The starting design was a nanobody (VHH) modelled against the N-acetylgalactosamine-specific IIB component of a PTS system, where it sat across a helix and the neighbouring loops.

Target sequence: MTQPNIVWTRIDERLLHGQIRITWGKHTEANLILVANDDAAEGPNAAFMQAGMKASAGGEYAVRFFSIQKTIDVIHKASPQQKVFILCNNPTDVARLVDGGVPITHCNVGNMHFHEGKRQIAKTVSVDQEDLEAFHRMVGRGVTCTVQNTPDQTPVNVIELAASA

Starting design: EVQLVESGGGLVKPGGSLRLSCAASGFAVSTHTLAWFRQAPGKEREFVSAILLGGEIVYVDSVKGRFTISRDNAKNSLYLQMNSLRAEDTAVYYCAASPTIGASYKMLDYWGQGTLVTVSS

Backbone model:
Amino acid sequence: MTQPNIVWTRIDERLLHGQIRITWGKHTEANLILVANDDAAEGPNAAFMQAGMKASAGGEYAVRFFSIQKTIDVIHKASPQQKVFILCNNPTDVARLVDGGVPITHCNVGNMHFHEGKRQIAKTVSVDQEDLEAFHRMVGRGVTCTVQNTPDQTPVNVIELAASA
Amino acid sequence: EVQLVESGGGLVKPGGSLRLSCAASGFAVSTHTLAWFRQAPGKEREFVSAILLGGEIVYVDSVKGRFTISRDNAKNSLYLQMNSLRAEDTAVYYCAASPTIGASYKMLDYWGQGTLVTVSS
Repeated sequence: MTQPNIVWTRIDERLLHGQIRITWGKHTEANLILVANDDAAEGPNAAFMQAGMKASAGGEYAVRFFSIQKTIDVIHKASPQQKVFILCNNPTDVARLVDGGVPITHCNVGNMHFHEGKRQIAKTVSVDQEDLEAFHRMVGRGVTCTVQNTPDQTPVNVIELAASA
Repeated sequence: EVQLVESGGGLVKPGGSLRLSCAASGFAVSTHTLAWFRQAPGKEREFVSAILLGGEIVYVDSVKGRFTISRDNAKNSLYLQMNSLRAEDTAVYYCAASPTIGASYKMLDYWGQGTLVTVSS
């Protein structure tokens, strides 16, 4: 058996915060949160980021911090009992995971804040050309990409939303 | 209006000590994550130490055992005691605060102007 049990994959610019613990973590029944992010795993501020994110998890989840490449290298070693919730802070990093063979079938777009050079396509989602290229690359690989900030909202296709905004 | 004002920087020889202070106004330090960051010339700003919501204290490995972070709720201030200073500790030191636990330093809400620490023979 070589396929990991990836129960959810989410883009959230805040990565792991308390609302994920309360809502998405419970909704997906995850028992392992994998923060796939180069800065959080290996950057100069990794100690701060990791401590803050572990505190946000409230001790309720196993939490791991891997670079994107480390995630690609080791995800297939996850045990069948690990219900893995993957968090990334941008769509390019999710596309890197998909290109690297991580078996993601759905990408939840939760929180992508407005910054100069981005345009808002939903209340919590702003994108630039790089973001859109990443979404198109994932969709070309068969990944469904939907905007849905909370579990009770109806998911909306991100490509369709970007075209109409 | 929220303000953070650092003080206590200066020139010190290797092996010496400095105590940095950060006076906060516009919020109570007890309700925020509080942190020190530093930036050496030509380098990215890097984490030094924090007191998280709930009181957990975190240090970057390179300063453990040499630096001590503390706060004084009555004076509404954050401190960094720096002992056994080394040349690589030379940087502008910044006080930062946020009412939430951020995922990166770019998401911290409030920053001071910085105070320069120079460690040189």

The interface centred on target Phe48, which was surrounded by binder Thr33 from CDR1, Phe37 and Phe47 from the framework, Ala50 from CDR2 and Leu108 from CDR3. Binder Leu52 and Val58 covered target Ala51, the backbone of binder Phe47 hydrogen-bonded to target Asn45, and CDR3 reached over to target Arg14. All structures and binding effects described here were computed, not measured.

Trial 1 combined Val58Tyr in CDR2 with Ile101Leu in CDR3 and ranked far lower than the starting design. Val58 had rested on target Ala47 and Ala51, and Ile101 on target Gly52, but the variant could not be placed reliably. Such small target residues let a binder approach the helix closely, so tyrosine may have lacked room, although its effect was not separated from that of the leucine.

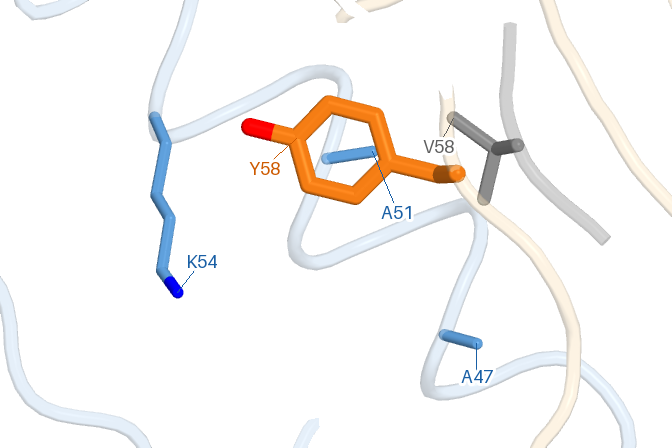
Val58Tyr beside target Ala47, Ala51 and Lys54, with the old side chain in gray, the new one in orange and target residues in blue. Each close-up shows one of several predicted models, with close polar atoms joined by dashes; the text goes by what most predictions agree on, which may be fewer bonds.

In trial 2, the CDR3 substitutions Ser104Val and Met107His left predicted binding essentially unchanged. Ser104 had only grazed target Phe48 and Met49, and valine did no more than graze Met49. Histidine gave up the methionine's packing against target Arg14 and found no stable partner, which suggested that the old contact contributed little. The starting design remained the current lead.

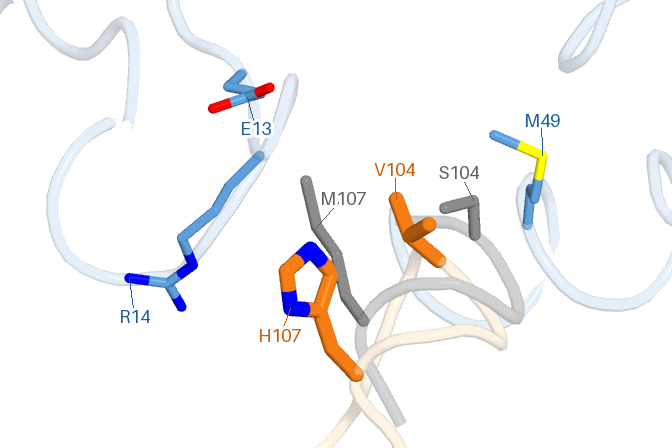
Ser104Val and Met107His with target Glu13, Arg14 and Met49.

Trial 3 made Met107Phe alone, and the modelled interaction got stronger. Where methionine had lain against only target Arg14, phenylalanine also met Glu13 and His113, and binder Tyr105 gained contact with target Met49. A broad hydrophobic ring plausibly covered the nonpolar parts of these side chains better than flexible methionine or the smaller, more polar histidine. Phe107 was carried forward.

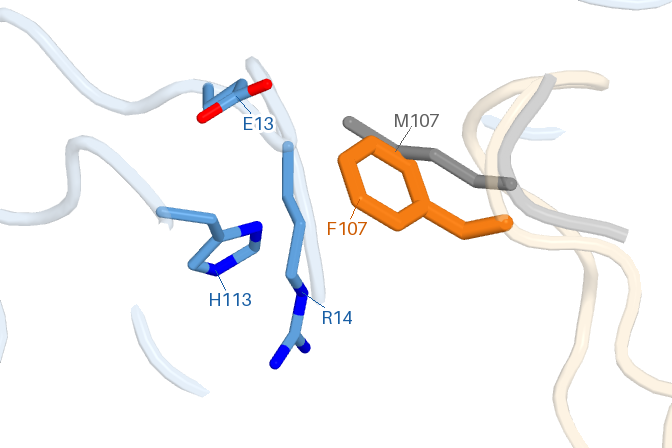
Met107Phe with target Glu13, Arg14 and His113.

With Leu52His and Val58Trp, both in CDR2, the modelled interface deteriorated sharply in trial 4. The original aliphatic side chains had shared target Ala51, with Val58 also on Ala47, and no dependable binding arrangement emerged without them. A polar ring and a very large one were probably a poor match for this patch of methyl groups, though either could have caused the loss.

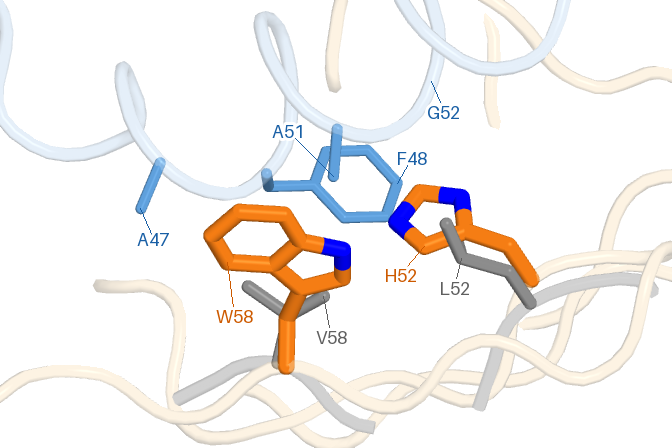
Leu52His and Val58Trp near target Ala47, Phe48, Ala51 and Gly52.

Trial 5 paired Thr33Phe in CDR1 with Leu52Phe in CDR2 and was far inferior by the score. Thr33 had touched target Phe48 and Leu52 target Ala51, but the variant's position was too uncertain to assign new contacts. Both replacements were hydrophobic, so excess bulk next to the helix seemed a likelier cause than polarity.

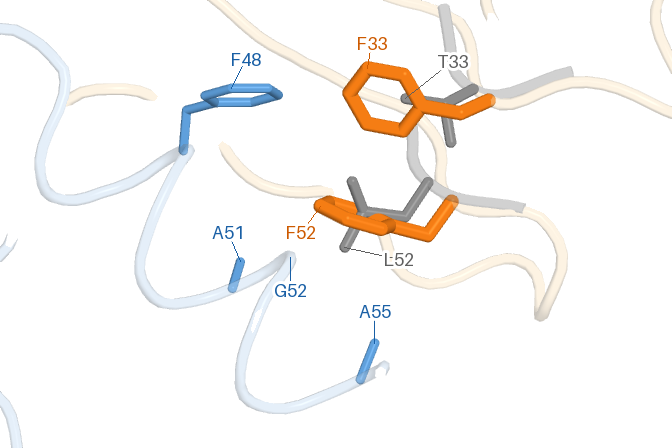
Thr33Phe and Leu52Phe with target Phe48, Ala51, Gly52 and Ala55.

Trial 6 introduced Ala103Ser and Ser104His in CDR3 and ranked higher than the current lead. In that lead, Ala103 had only brushed the target's Arg14 loop and the helix. Serine hydrogen-bonded to the backbone of target Arg14 and settled against Met53, while His104 turned a glancing contact with target Met49 into real packing. A small hydroxyl side chain is well suited to reaching exposed backbone, but the trial did not show which substitution mattered more. Both were kept.

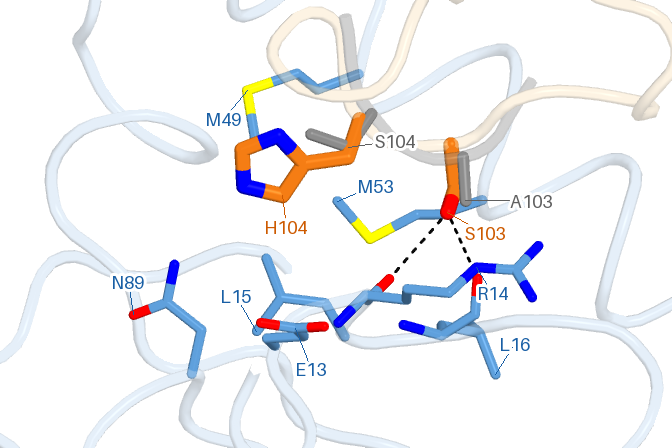
Ala103Ser and Ser104His among target residues including Arg14, Leu16, Met49 and Met53.

Val58Met, tested alone in trial 7, greatly reduced predicted binding. Methionine still lay on target Ala47 and Ala51, as valine had, but binder Phe47 lost target Ala47 and binder Leu52 lost target Ala51. The longer side chain may have held its neighbours away from the helix, keeping its own contacts at their expense.

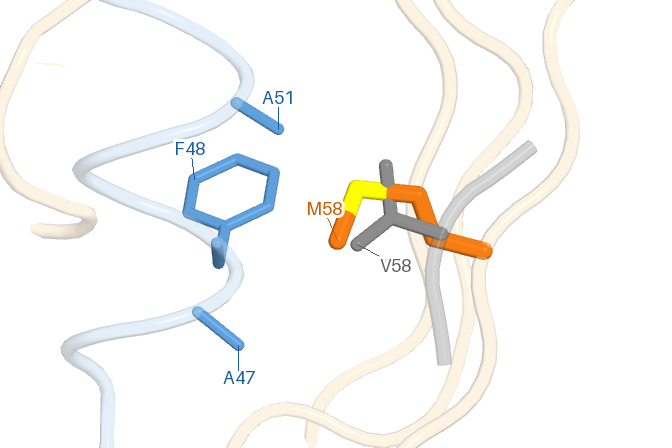
Val58Met beside target Ala47, Phe48 and Ala51.

Trial 8 made Ser103Thr and ranked about level with the current lead. Threonine kept the packing against target Met53 and added Gly52, but the hydrogen bond to the Arg14 backbone was no longer seen. Extra packing from the methyl group may have offset that loss. Serine stayed in the lead.

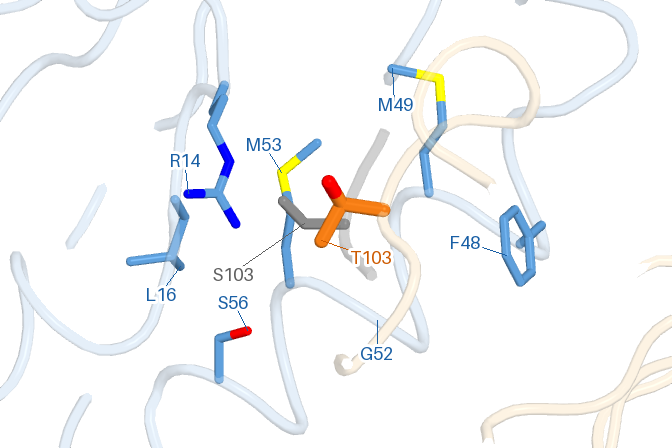
Ser103Thr with surrounding target residues, including Arg14, Gly52 and Met53.

In trial 9, Glu56Gly in CDR2 and Leu108Gly in CDR3 made the modelled interaction much weaker. Glu56 had scarcely reached target Ala51, whereas Leu108 had formed part of the enclosure around target Phe48. The variant gave no trustworthy pose. Removing the leucine was the more obvious suspect, although either glycine could also have loosened its loop.

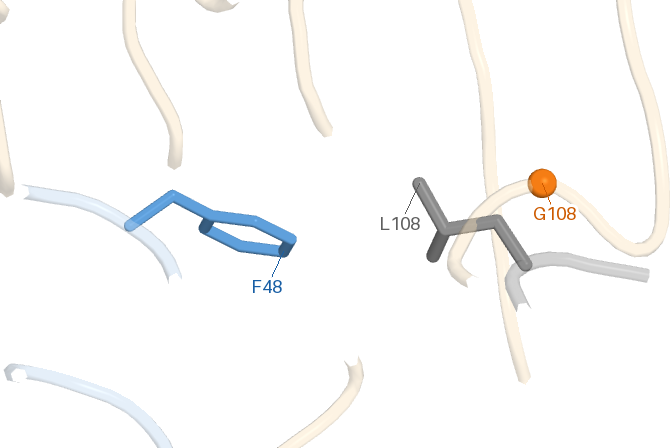
Leu108Gly beside target Phe48.

Trial 10 combined Gly102Pro and Tyr105Glu in CDR3, and predicted binding was greatly improved. Proline packed against target Phe48, which glycine had hardly touched. Glutamate preserved the tyrosine's packing with target Asn45 and Phe48 and added a hydrogen bond to Asn45, while binder Lys106 gained a salt bridge to target Glu13. Proline may have stiffened the loop in a useful shape, and glutamate offered both a short nonpolar stem and a tip able to accept hydrogen bonds. Their separate contributions were not resolved, and both entered the current lead.

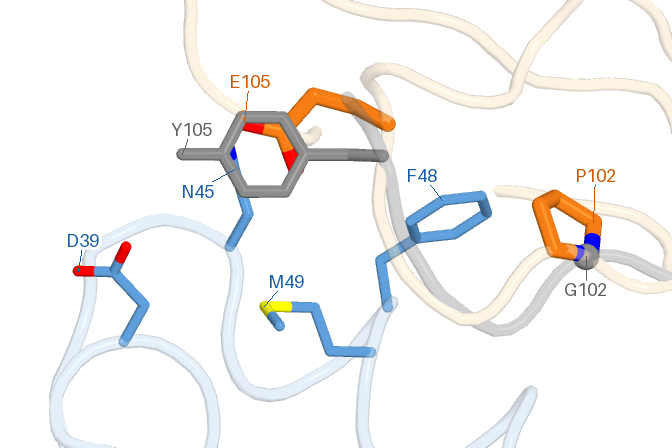
Gly102Pro and Tyr105Glu with target Asp39, Asn45, Phe48 and Met49.

The pairing of Ser103Val and His104Leu in trial 11 ranked far lower. Valine lay against target Arg14, Gly52 and Met53 but could not make the serine's hydrogen bond, and leucine met target Met49 as histidine had. Further along the loop, binder Glu105 lost its packing with target Asn45, and binder Phe107 with target Glu13. The more hydrophobic pair appeared to disturb the seating of CDR3.

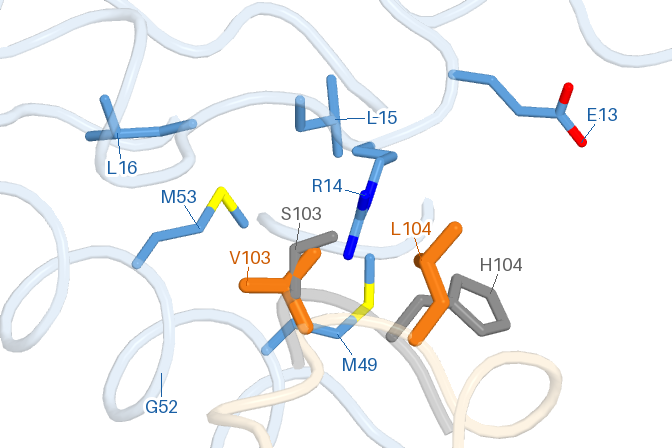
Ser103Val and His104Leu among target residues including Glu13, Arg14, Met49, Gly52 and Met53.

Trial 12 took Ser103Val by itself and was far inferior by the score, so this substitution sufficed for a large loss. Valine touched target Arg14 and Met53 without the backbone hydrogen bond, and binder Phe107 lost target His113. Threonine, of similar shape, had been tolerated without that bond in an earlier lead, so the missing bond was probably not the whole explanation. A wholly nonpolar side chain may have been costly beside the polar target backbone.

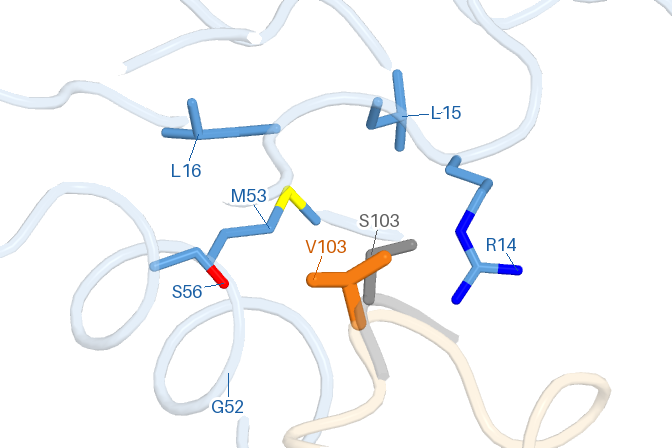
Ser103Val with target Arg14, Leu15, Leu16, Gly52, Met53 and Ser56.

After Thr100Asp in trial 13, predicted binding was about the same. This CDR3 threonine had made no consistent contact with the target, and aspartate only skimmed target Arg14. The opposite charges presumably met too loosely to help, and the substitution was not kept.

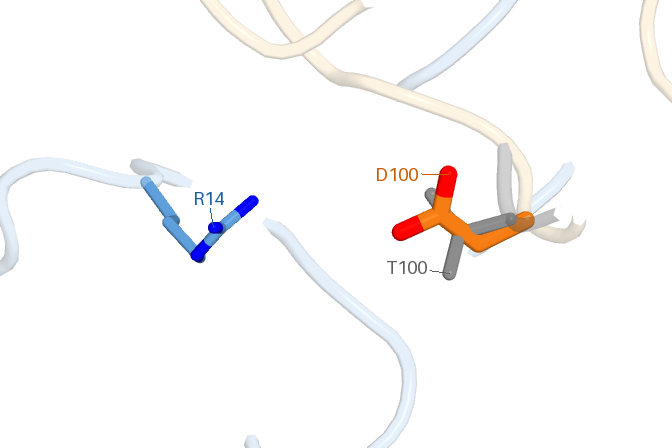
Thr100Asp near target Arg14.

Trial 14 made Leu52Ile and Val58Leu in CDR2, and the modelled interface deteriorated. Ile52 lost the leucine's packing against target Ala51 and only brushed Phe48 and Ala55. Leu58 kept target Ala51 but lost Ala47, as did binder Phe47. The pattern resembled that of Val58Met, hinting again that a longer side chain at binder position 58 displaced its neighbours.

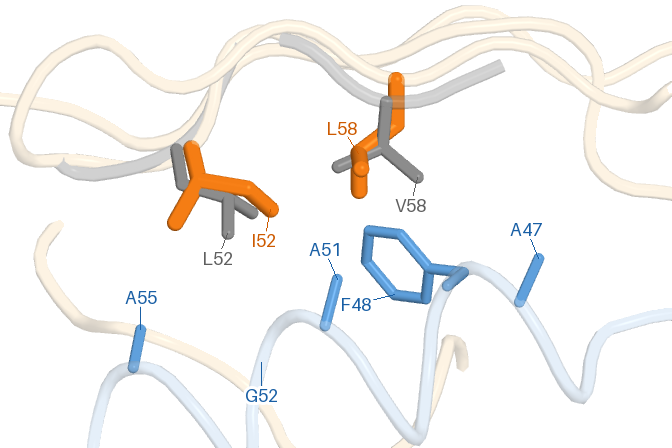
Leu52Ile and Val58Leu with target Ala47, Phe48, Ala51, Gly52 and Ala55.

Trial 15 paired Leu52Ile with His104Ser and was superior by the score. With Val58 in place, Ile52 kept the contact with target Ala51 and added Phe48, perhaps because its branch lies closer to the backbone than leucine's. Ser104, the starting residue, packed against target Met49 as histidine had. Neither substitution was isolated, but the result suggested that histidine was dispensable and that Val58Leu had been the liability in trial 14. Both substitutions were carried forward.

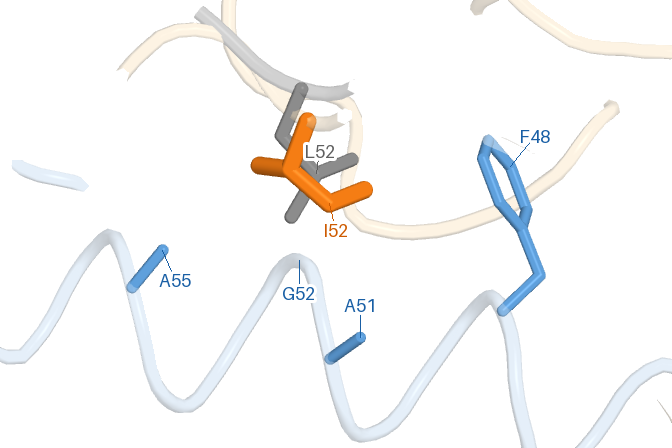
Leu52Ile beside target Phe48, Ala51, Gly52 and Ala55.

In trial 16, Ala50Phe in CDR2 and Ile101Phe in CDR3 sharply reduced predicted binding. Phe50 added target Ala51 to the alanine's contact with Phe48, and Phe101 covered target Gly52 and Ala55 as isoleucine had. However, packing was lost between binder Ile52 and target Phe48, binder Val58 and target Ala51, and binder Glu105 and target Asn45. One or both rings probably crowded an already close fit.

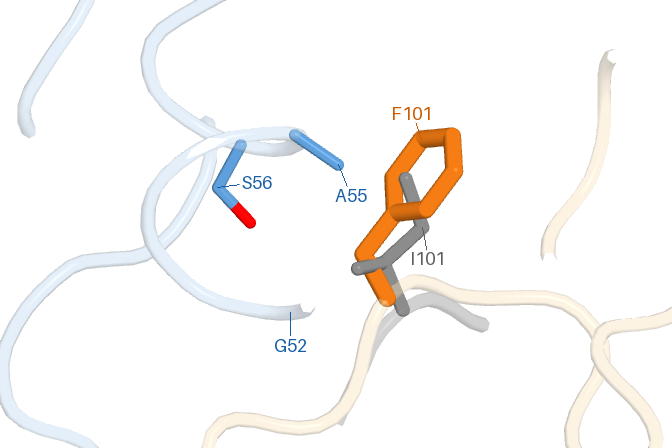
Ile101Phe with target Gly52, Ala55 and Ser56.

The best design overall was the one from trial 15, which ranked far higher than the start and had a confidently predicted interface. It differed from the starting design by Leu52Ile, Gly102Pro, Ala103Ser, Tyr105Glu and Met107Phe.

Final design: EVQLVESGGGLVKPGGSLRLSCAASGFAVSTHTLAWFRQAPGKEREFVSAIILGGEIVYVDSVKGRFTISRDNAKNSLYLQMNSLRAEDTAVYYCAASPTIPSSEKFLDYWGQGTLVTVSS

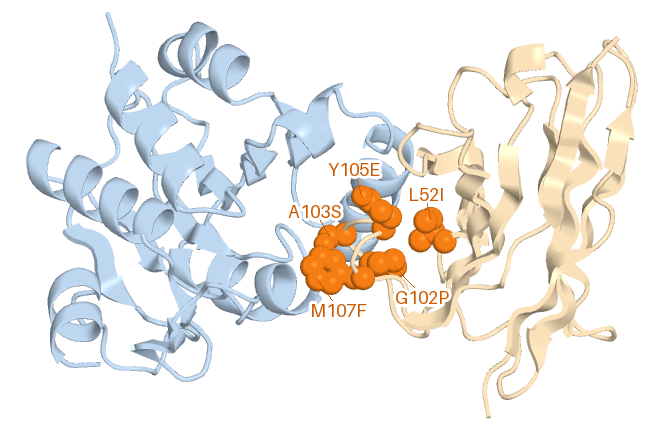
The whole final complex, with the target in pale blue, the binder in pale orange and the side chains that differ from the start as orange spheres.

Taken together, the predictions favored a binder that enclosed target Phe48 in closely fitted hydrophobic side chains, here Phe37, Phe47, Ala50, Ile52, Pro102 and Leu108. Over the small helix residues of the target they favored aliphatic groups, with a short valine at binder position 58 on Ala47 and Ala51, and Ile101 on Gly52 and Ala55.

At the target's loops, the preferred design made specific polar contacts. Binder Ser103 offered a small hydroxyl side chain to the Arg14 backbone, while binder Glu105 and the Phe47 backbone hydrogen-bonded to Asn45. Phenylalanine was the best residue tried at binder position 107, against target Glu13 and Arg14, whereas positions 100 and 104 appeared more permissive.

The clearest things to avoid were a longer side chain at binder position 58 and nonpolar valine at 103. Variants with aromatic rings at 33, 50, 52 or 101, or with glycines at 56 and 108, also ranked far lower, although those substitutions were tested only in pairs. Added bulk tended to be disfavored when it cost neighbouring residues their contacts.